# Side-chain swaps in a nanobody against a Plesiomonas toxin

The target is a death-on-curing family toxin from a type II toxin-antitoxin system of Plesiomonas shigelloides. The binding site covers helices and adjoining loops toward the C-terminal end of the chain shown.

Target sequence: MIYLEKDEIVKVNNQVTGHAVIINAGALDNAVEGPQRTFSGHEIYPTLPGKVYALALPIAQNHPFADGNKRTATISVNQFLQLNGHFVSQDDQAILIDNINNLADENPIEEDDFIEAVGDIIQPNGV

Starting nanobody: QVQLVESGGGLVQAGGSLRLSCGASGTTSSIRIMGWYRQASGKQRELVASIFRRGIAYYADSVKGRFTISRDNAKNTVYLQMNSLKPEDTAVYYCKARTREGDDIDDYWGQGTQVTVSS

Predicted complex (target, then binder):
């Protein structure tokens, strides 16, 4: 499993907004650390869809940046998947974007529903 | 193998309603996503709505508030309730099912059903 580093997420936000401004460093740290976080030697998010949730949630909901958080979450998820030999097809990108945006809603999508949806649309590269 | 059988298409006046059905048979326990696509003459196929096993639904912006997708997991059937139909909704509507067994992902398509909305 290859994880994104903080500067890669900041670079994505800079590409989207032209000027990355971090306003919540804790949310950014959670996005970097969450996908690989362990409790008692066990991964909290052992599956790839679970790791996508752990990456996307802090960015979409807790707003590490002044602007472009939803777009940053989406692009970061796609980069994370690509680093790990997976992708979401062009037809399914609208589903991915909708689920990520819903993380920031007043009544956000539940974790298990997000993980199921992502798990059903991700595909292995070039199988 | 999954086979999909669509029904419920037809001719309807603008403002009317239709209900599409798609029944799945075969190895249905591996079906994860069911959904509807449409293709208007001379255009690319587009996703209309999808529904996941737990009931989470996606809708294209062009149909939000007018169309409702639903799923009966016991019958392996997906429905598309189409209300407030417009001439722009005229297309062949295709049912799709996606199966997943580990890394094996397969998409299955129905034959399509014509929906024609007259002004």
């Amino acid at each position: 499993m290859i994880y994104l580093e903080k500067d890669e997420i900041v670079k994505v936000n800079n590409q989207v907004t032209g000027h990355a401004v971090i306003i919540n460093a804790g949310a950014l740290d959670n996005a970097v650390e969450g996908p690989q976080r362990t409790f008692s030697g066990h991964e909290i998010y052992p599956t790839l869809p679970g790791k996508v949730y752990a990456l996307a949630l802090p960015i979409a909901q807790n707003h590490p940046f002044a602007d472009g958080n939803k777009r940053t979450a989406t692009i970061s998820v796609n980069q994370f998947l690509q680093l790990n030999g997976h992708f979401v097809s062009q037809d399914d990108q609208a589903i991915l974007i909708d689920n990520i945006n819903n993380l920031a809603d007043e009544n956000p999508i539940e974790e298990d529903d997000f993980i199921e949806a992502v798990g059903d649309i991700i595909q292995p590269n070039g199988v | 193998q999954v086979q999909l059988v669509e029904s419920g298409g037809g001719l309807v006046q603008a403002g009317g309603s239709l209900r599409l059905s798609c029944g799945a048979s075969g190895t249905t326990s591996s079906i994860r996503i069911m959904g509807w696509y449409r293709q208007a003459s001379g255009k690319q196929r587009e996703l209309v709505a999808s529904i996941f096993r737990r009931g989470i639904a996606y809708y294209a912006d062009s149909v939000k508030g007018r169309f409702t997708i639903s799923r009966d997991n016991a019958k392996n059937t997906v429905y598309l309730q189409m209300n407030s139909l417009k001439p722009e909704d005229t297309a062949v509507y295709y049912c799709k099912a996606r199966t997943r067994e580990g890394d094996d992902i397969d998409d299955y398509w129905g034959q399509g059903t014509q929906v024609t909305v007259s002004s």

All structures and binding outcomes here are computed predictions, not laboratory measurements. Numbering runs sequentially along each chain rather than by an antibody scheme, and residues belong to the nanobody unless marked as the target's. Each variant is made from the current lead, initially the starting nanobody.

## I33->R and R54->E

Problem: Should the variant with I33->R and R54->E be considered a downgrade from the current lead?

Solution: Yes, a large predicted downgrade. In the lead, I33 in CDR1 rests against target D120, while R54 in CDR2 forms salt bridges with target D113 and E116. The variant has no reliable modelled placement. Repulsion between E54 and those acids is plausible, but neither swap is tested alone.

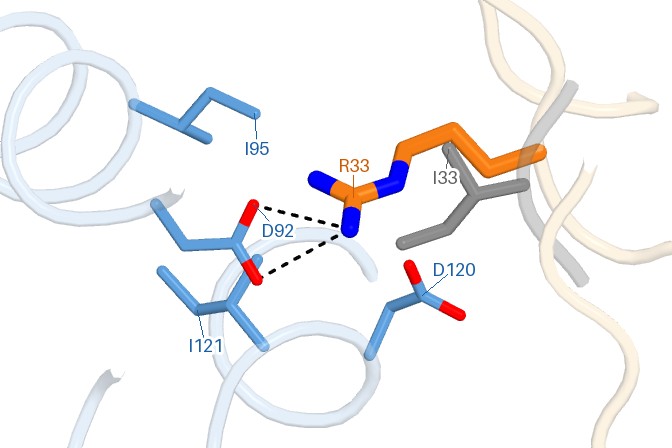
I33->R near target D92, I95, D120 and I121, with the old side chain gray, the new one orange and target residues blue. Here and below, any dashes link polar atoms that lie close in one sampled model; the text follows the consensus of the predictions, so the two can differ.

## F52->Y and I56->R

Problem: The claim is that F52->Y with I56->R, both in CDR2, makes a better binder. Agree or disagree?

Solution: Disagree; predicted binding is far worse. F52 lies against target I95, A117, D120 and I121, whereas tyrosine keeps only A117, and Y58 also loses target I95. R56 trades contact with target D113 for target D98, N99 and I109. Its new salt bridge and hydrogen bond apparently cannot repay the lost packing.

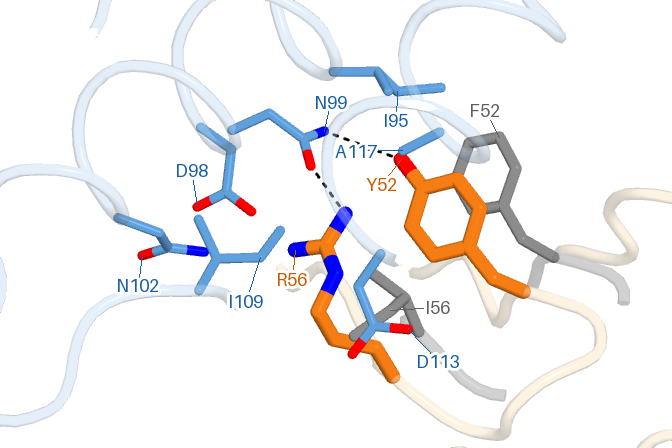
F52->Y and I56->R among target I95, D98, N99, I109 and A117.

## I33->L, Y58->I and R100->K

Problem: What's the likely effect of I33->L, Y58->I and R100->K?

Solution: A loss in binding is predicted. Y58 in CDR2 covers target A94, I95 and D98, but isoleucine reaches only the last. In CDR3, R100 hydrogen-bonds to the backbone of target G119 and I122, and lysine keeps just the first bond. Framework L47 and F52 also lose hydrophobic contacts, so the losses seem to outweigh a new salt bridge from K96 to target D92.

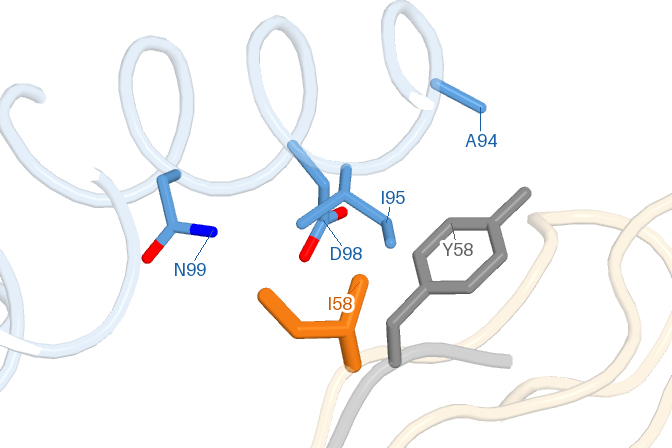
Y58->I beside target A94, I95 and D98.

## D104->Y and I105->L

Problem: Could you say whether D104->Y with I105->L, both in CDR3, is a favorable change?

Solution: Yes, it is predicted to be favorable, and this variant becomes the current lead. D104 has no stable partner, while tyrosine settles against target P124, a typical ring-on-proline pairing. I105 touches only target Q123, and leucine adds target D120 and I121. This broader packing probably offsets F52 losing target I121 and R100 losing its bond to target I122.

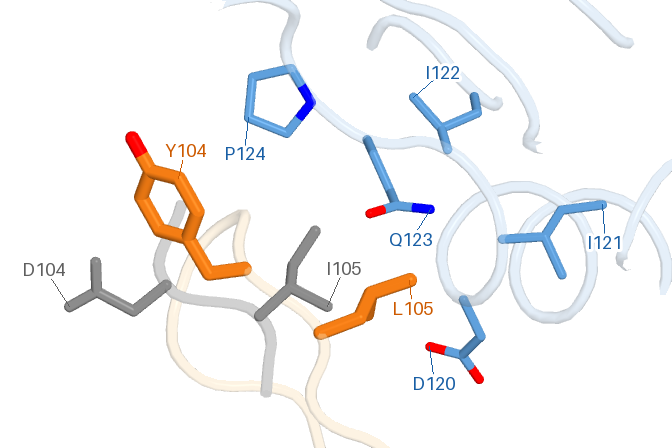
D104->Y and I105->L along target D120, I121, Q123 and P124.

## I33->F, R54->H and R98->Y

Problem: What's the binding verdict on I33->F, R54->H and R98->Y?

Solution: Unfavorable: much weaker predicted binding. R98 in CDR3 pairs with target D92 and hydrogen-bonds to the backbone of target D120. No dependable pose emerges for the variant. Removing two arginines from an acidic interface is a likely cause, though extra bulk at position 33 may contribute.

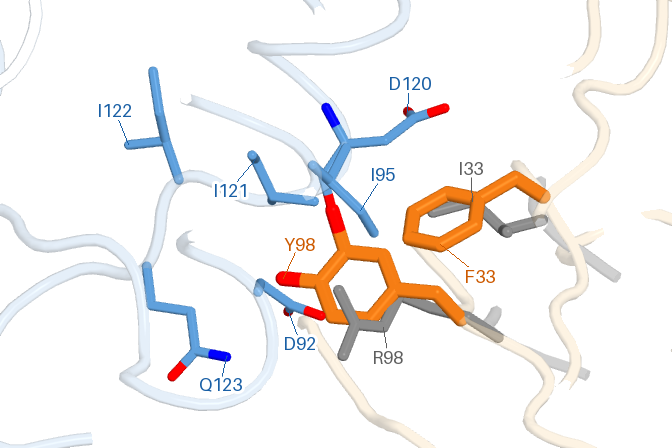
R98->Y and I33->F near target D92, I95, D120 and I121.

## I33->H and R54->Y

Problem: Would the variant with I33->H and R54->Y be preferred over the current lead?

Solution: No, the lead is predicted to bind far better. Histidine touches target D120, as I33 does. Y54 still leans on target E116 but cannot form arginine's salt bridges to target D113 and E116. The missing charge is the visible suspect, although the histidine is not cleared.

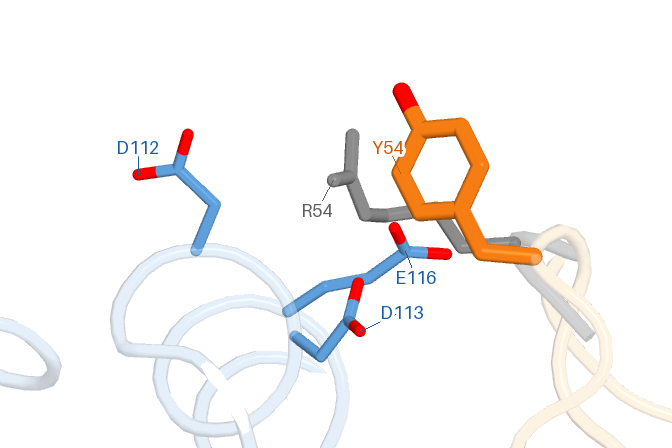
R54->Y facing target D112, D113 and E116.

## Y58->L and R100->V

Problem: Is the variant with Y58->L and R100->V a downgrade?

Solution: Yes, a large computed downgrade. Leucine keeps target D98 but gives up target A94 and I95. Valine touches target D120, yet its side chain cannot donate R100's hydrogen bond to target G119. L47, F52 and Y104 also lose contacts, suggesting that the whole interface loosens.

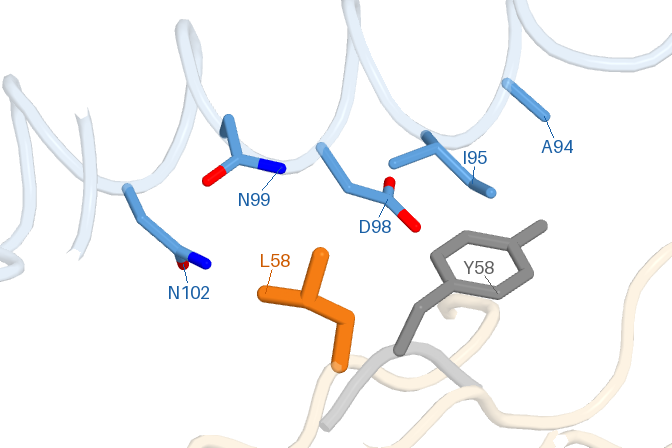
Y58->L beside target A94, I95 and D98.

## I56->L, Y58->T and Y104->S

Problem: The claim is that I56->L, Y58->T and Y104->S improve on the current lead. Agree or disagree?

Solution: Disagree; modelled binding is worse. Position 56 shifts from target D113 to I109, and T58 hydrogen-bonds to target D98 but leaves A94. S104 lets go of target P124, and L47 of target I95. Salt bridges appear from R45 and K96 to target D91 and D92, respectively, but seem a poor exchange for two aromatic rings.

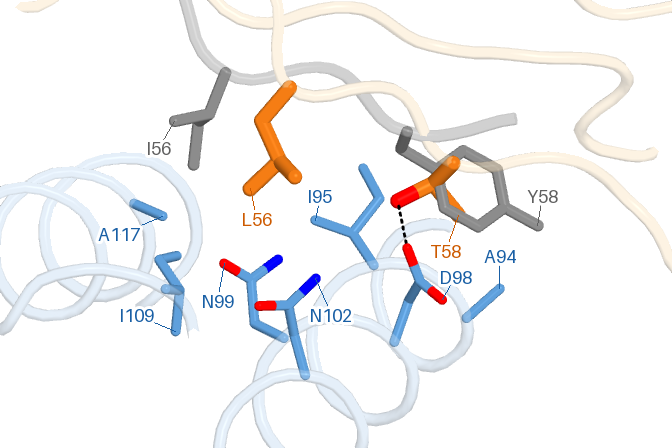
Y58->T and I56->L near target A94, I95, D98 and I109.

## F52->M and R100->T

Problem: What's the likely effect of F52->M with R100->T?

Solution: Binding is expected to fall. Methionine touches target E116 and A117, missing the ring's contacts with target I95 and D120. The short T100 only grazes target D120 and lacks the bond to target G119. Either loss could be responsible, despite Y104 gaining target V127.

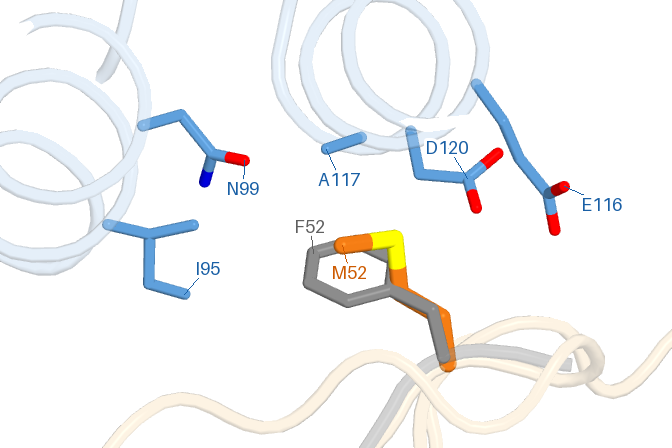
F52->M among target I95, E116, A117 and D120.

## R32->E and R53->N

Problem: Could you say whether R32->E with R53->N favors binding?

Solution: No, the prediction is strongly unfavorable. R32 in CDR1 forms salt bridges with target E116 and D120, and glutamate puts a negative charge beside both. Position 53 in CDR2 merely brushes target E116 before and after, so charge reversal is the likelier cause.

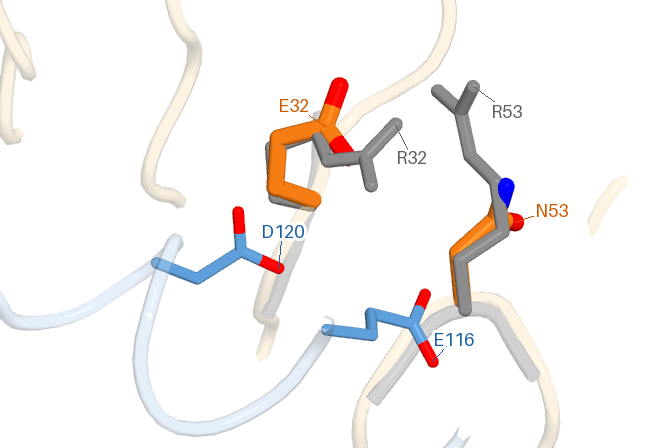
R32->E and R53->N facing target E116 and D120.

## A57->T and D103->E

Problem: What's the binding verdict on A57->T and D103->E?

Solution: Favorable: stronger predicted binding, and both swaps join the current lead. D103 in CDR3 only skims target I122 and P124. Glutamate, one carbon longer, hydrogen-bonds to target H86 and rests against it and target P124. R100 and Y104 also gain packing with target G119 and V127, respectively. Position 57 in CDR2 hardly meets target D98 either way, so glutamate's reach probably matters more.

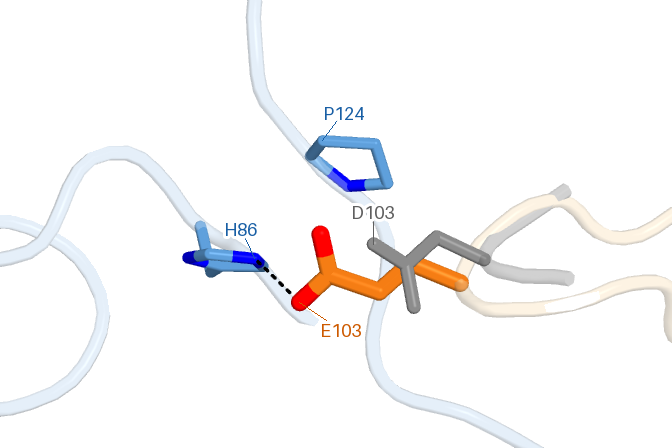
D103->E beside target H86 and P124.

## R98->F, R100->Q and Y104->G

Problem: Would the variant with R98->F, R100->Q and Y104->G be preferred for engaging the target?

Solution: No, the current lead binds far better in the prediction. In it, R98 and R100 form salt bridges with target D92 and D120, respectively, and Y104 covers target P124 and V127. The variant cannot be placed with confidence, plausibly because CDR3 loses both charges and a ring at once.

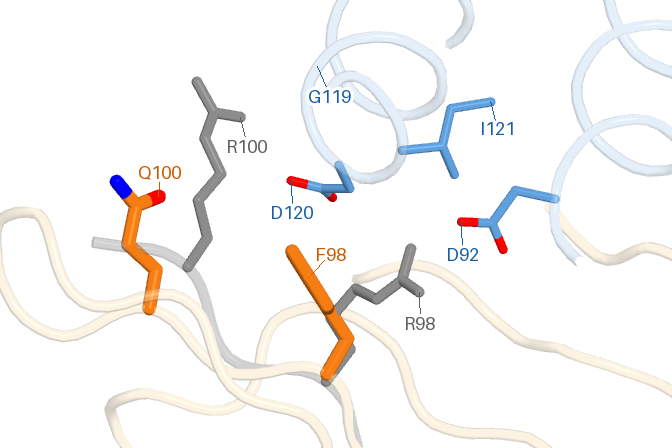
R98->F and R100->Q, laid onto the lead's pose, near target D92, G119 and D120.

## R32->N, K96->I and R98->Y

Problem: Should R32->N, K96->I and R98->Y count as a downgrade?

Solution: Yes, a severe predicted one. R32 pairs with target E116 and D120, and R98 with target D92, which K96 in CDR3 only grazes. The variant's pose is too uncertain to read, but removing three positive charges presumably weakens attraction to these acids.

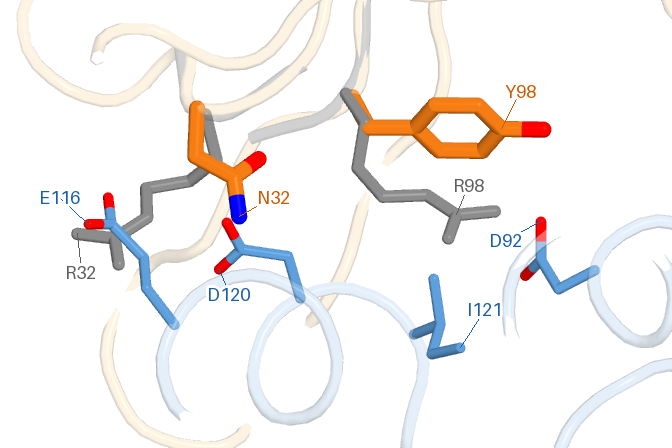
R32->N and R98->Y, laid onto the lead's pose, near target D92, E116 and D120.

## I31->L, I33->L and I56->T

Problem: The claim is that I31->L, I33->L and I56->T make a better binder. Agree or disagree?

Solution: Agree, it is predicted to bind better and becomes the current lead. Position 31 in CDR1 has no lasting contact either way, and the packing of positions 33 and 56 against target D120 and D113 fades to light touches. F52 regains target I121, while R54 exchanges its salt bridge with target E116 for a backbone hydrogen bond. These contacts do not clearly explain the gain.

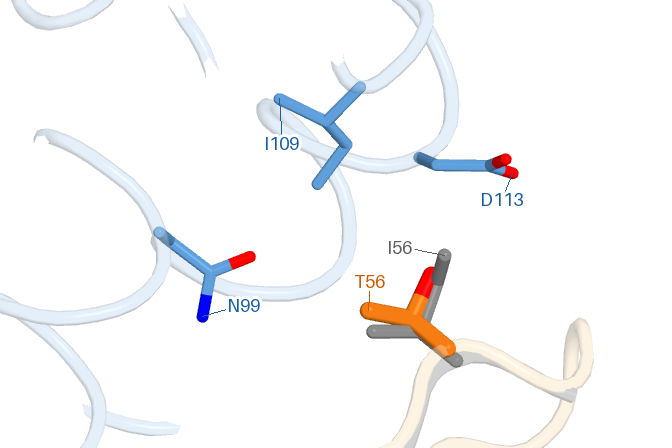
I56->T near target N99, I109 and D113.

## T56->V, R98->N and Y104->V

Problem: What's the likely effect of T56->V, R98->N and Y104->V?

Solution: A predicted loss in binding. V56 sits closer against target I109 and D113. However, N98 keeps the bond to target D120's backbone without the salt bridge to target D92, and V104 loses target P124. R100 also loses its salt bridge, and E103 its packing with target H86, so the cost probably lies in CDR3.

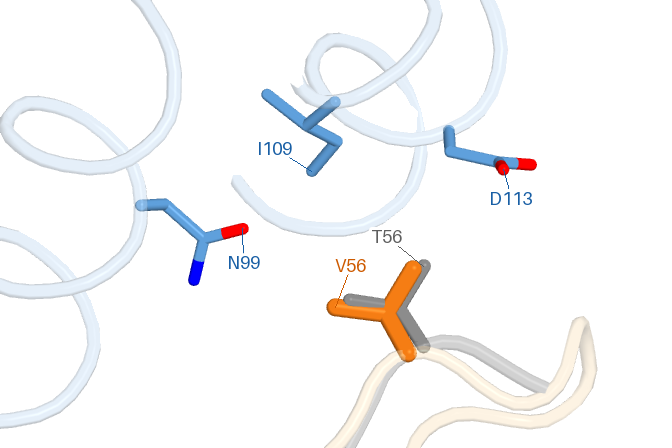
T56->V near target N99, I109 and D113.

## F52->Y and L105->I

Problem: Could you say whether F52->Y with L105->I is favorable?

Solution: No, it is predicted to be very unfavorable. Tyrosine hydrogen-bonds to the backbone of target A117 but leaves target I95 and I121. Isoleucine at 105 keeps target Q123 and loses target D120 and I121. Both swaps thus withdraw from hydrophobic surface, and both may contribute.

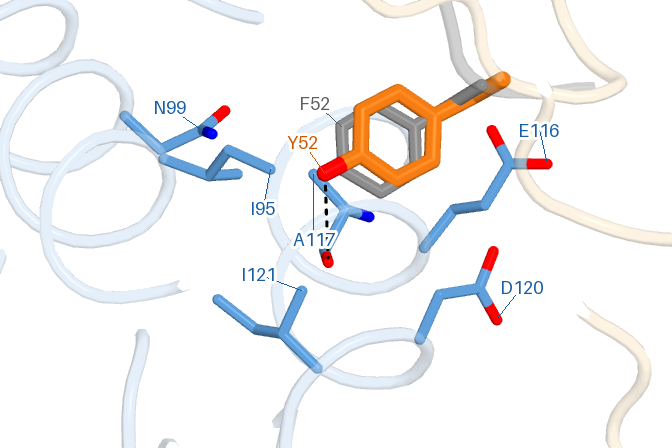
F52->Y among target I95, E116, A117, D120 and I121.

## The final design

The best design carries I31->L, I33->L, I56->T, A57->T, D103->E, D104->Y and I105->L. It is predicted to bind far better than the start, with a confidently modelled interface.

Final sequence: QVQLVESGGGLVQAGGSLRLSCGASGTTSSLRLMGWYRQASGKQRELVASIFRRGTTYYADSVKGRFTISRDNAKNTVYLQMNSLKPEDTAVYYCKARTREGEYLDDYWGQGTQVTVSS

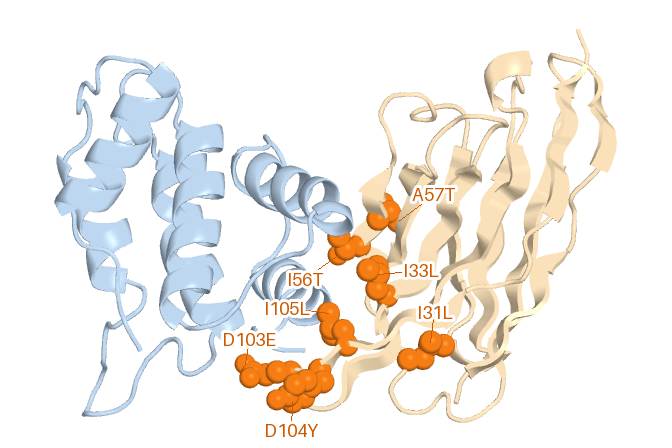
The final complex, with the target pale blue, the nanobody pale orange and side chains that differ from the start as orange spheres.

## What this target wants

The predictions favor arginines facing the target's acids: R32 and R100 at target D120, R54 at target D113, and R98 at target D92. They also favor hydrophobic cover, with L47, F52 and Y58 around target I95, and F52 and L105 on target I121. Nearby, glutamate at 103 reaches target H86, and tyrosine at 104 suits target P124.

Because swaps come in groups, these single-position preferences are inferences. Positions 31, 33, 56 and 57 appear to need little direct contact. The predictions argue against neutralizing or reversing the interface arginines, shrinking Y58 or Y104, replacing F52 with tyrosine or methionine, and gaining polar bonds at the expense of hydrophobic packing.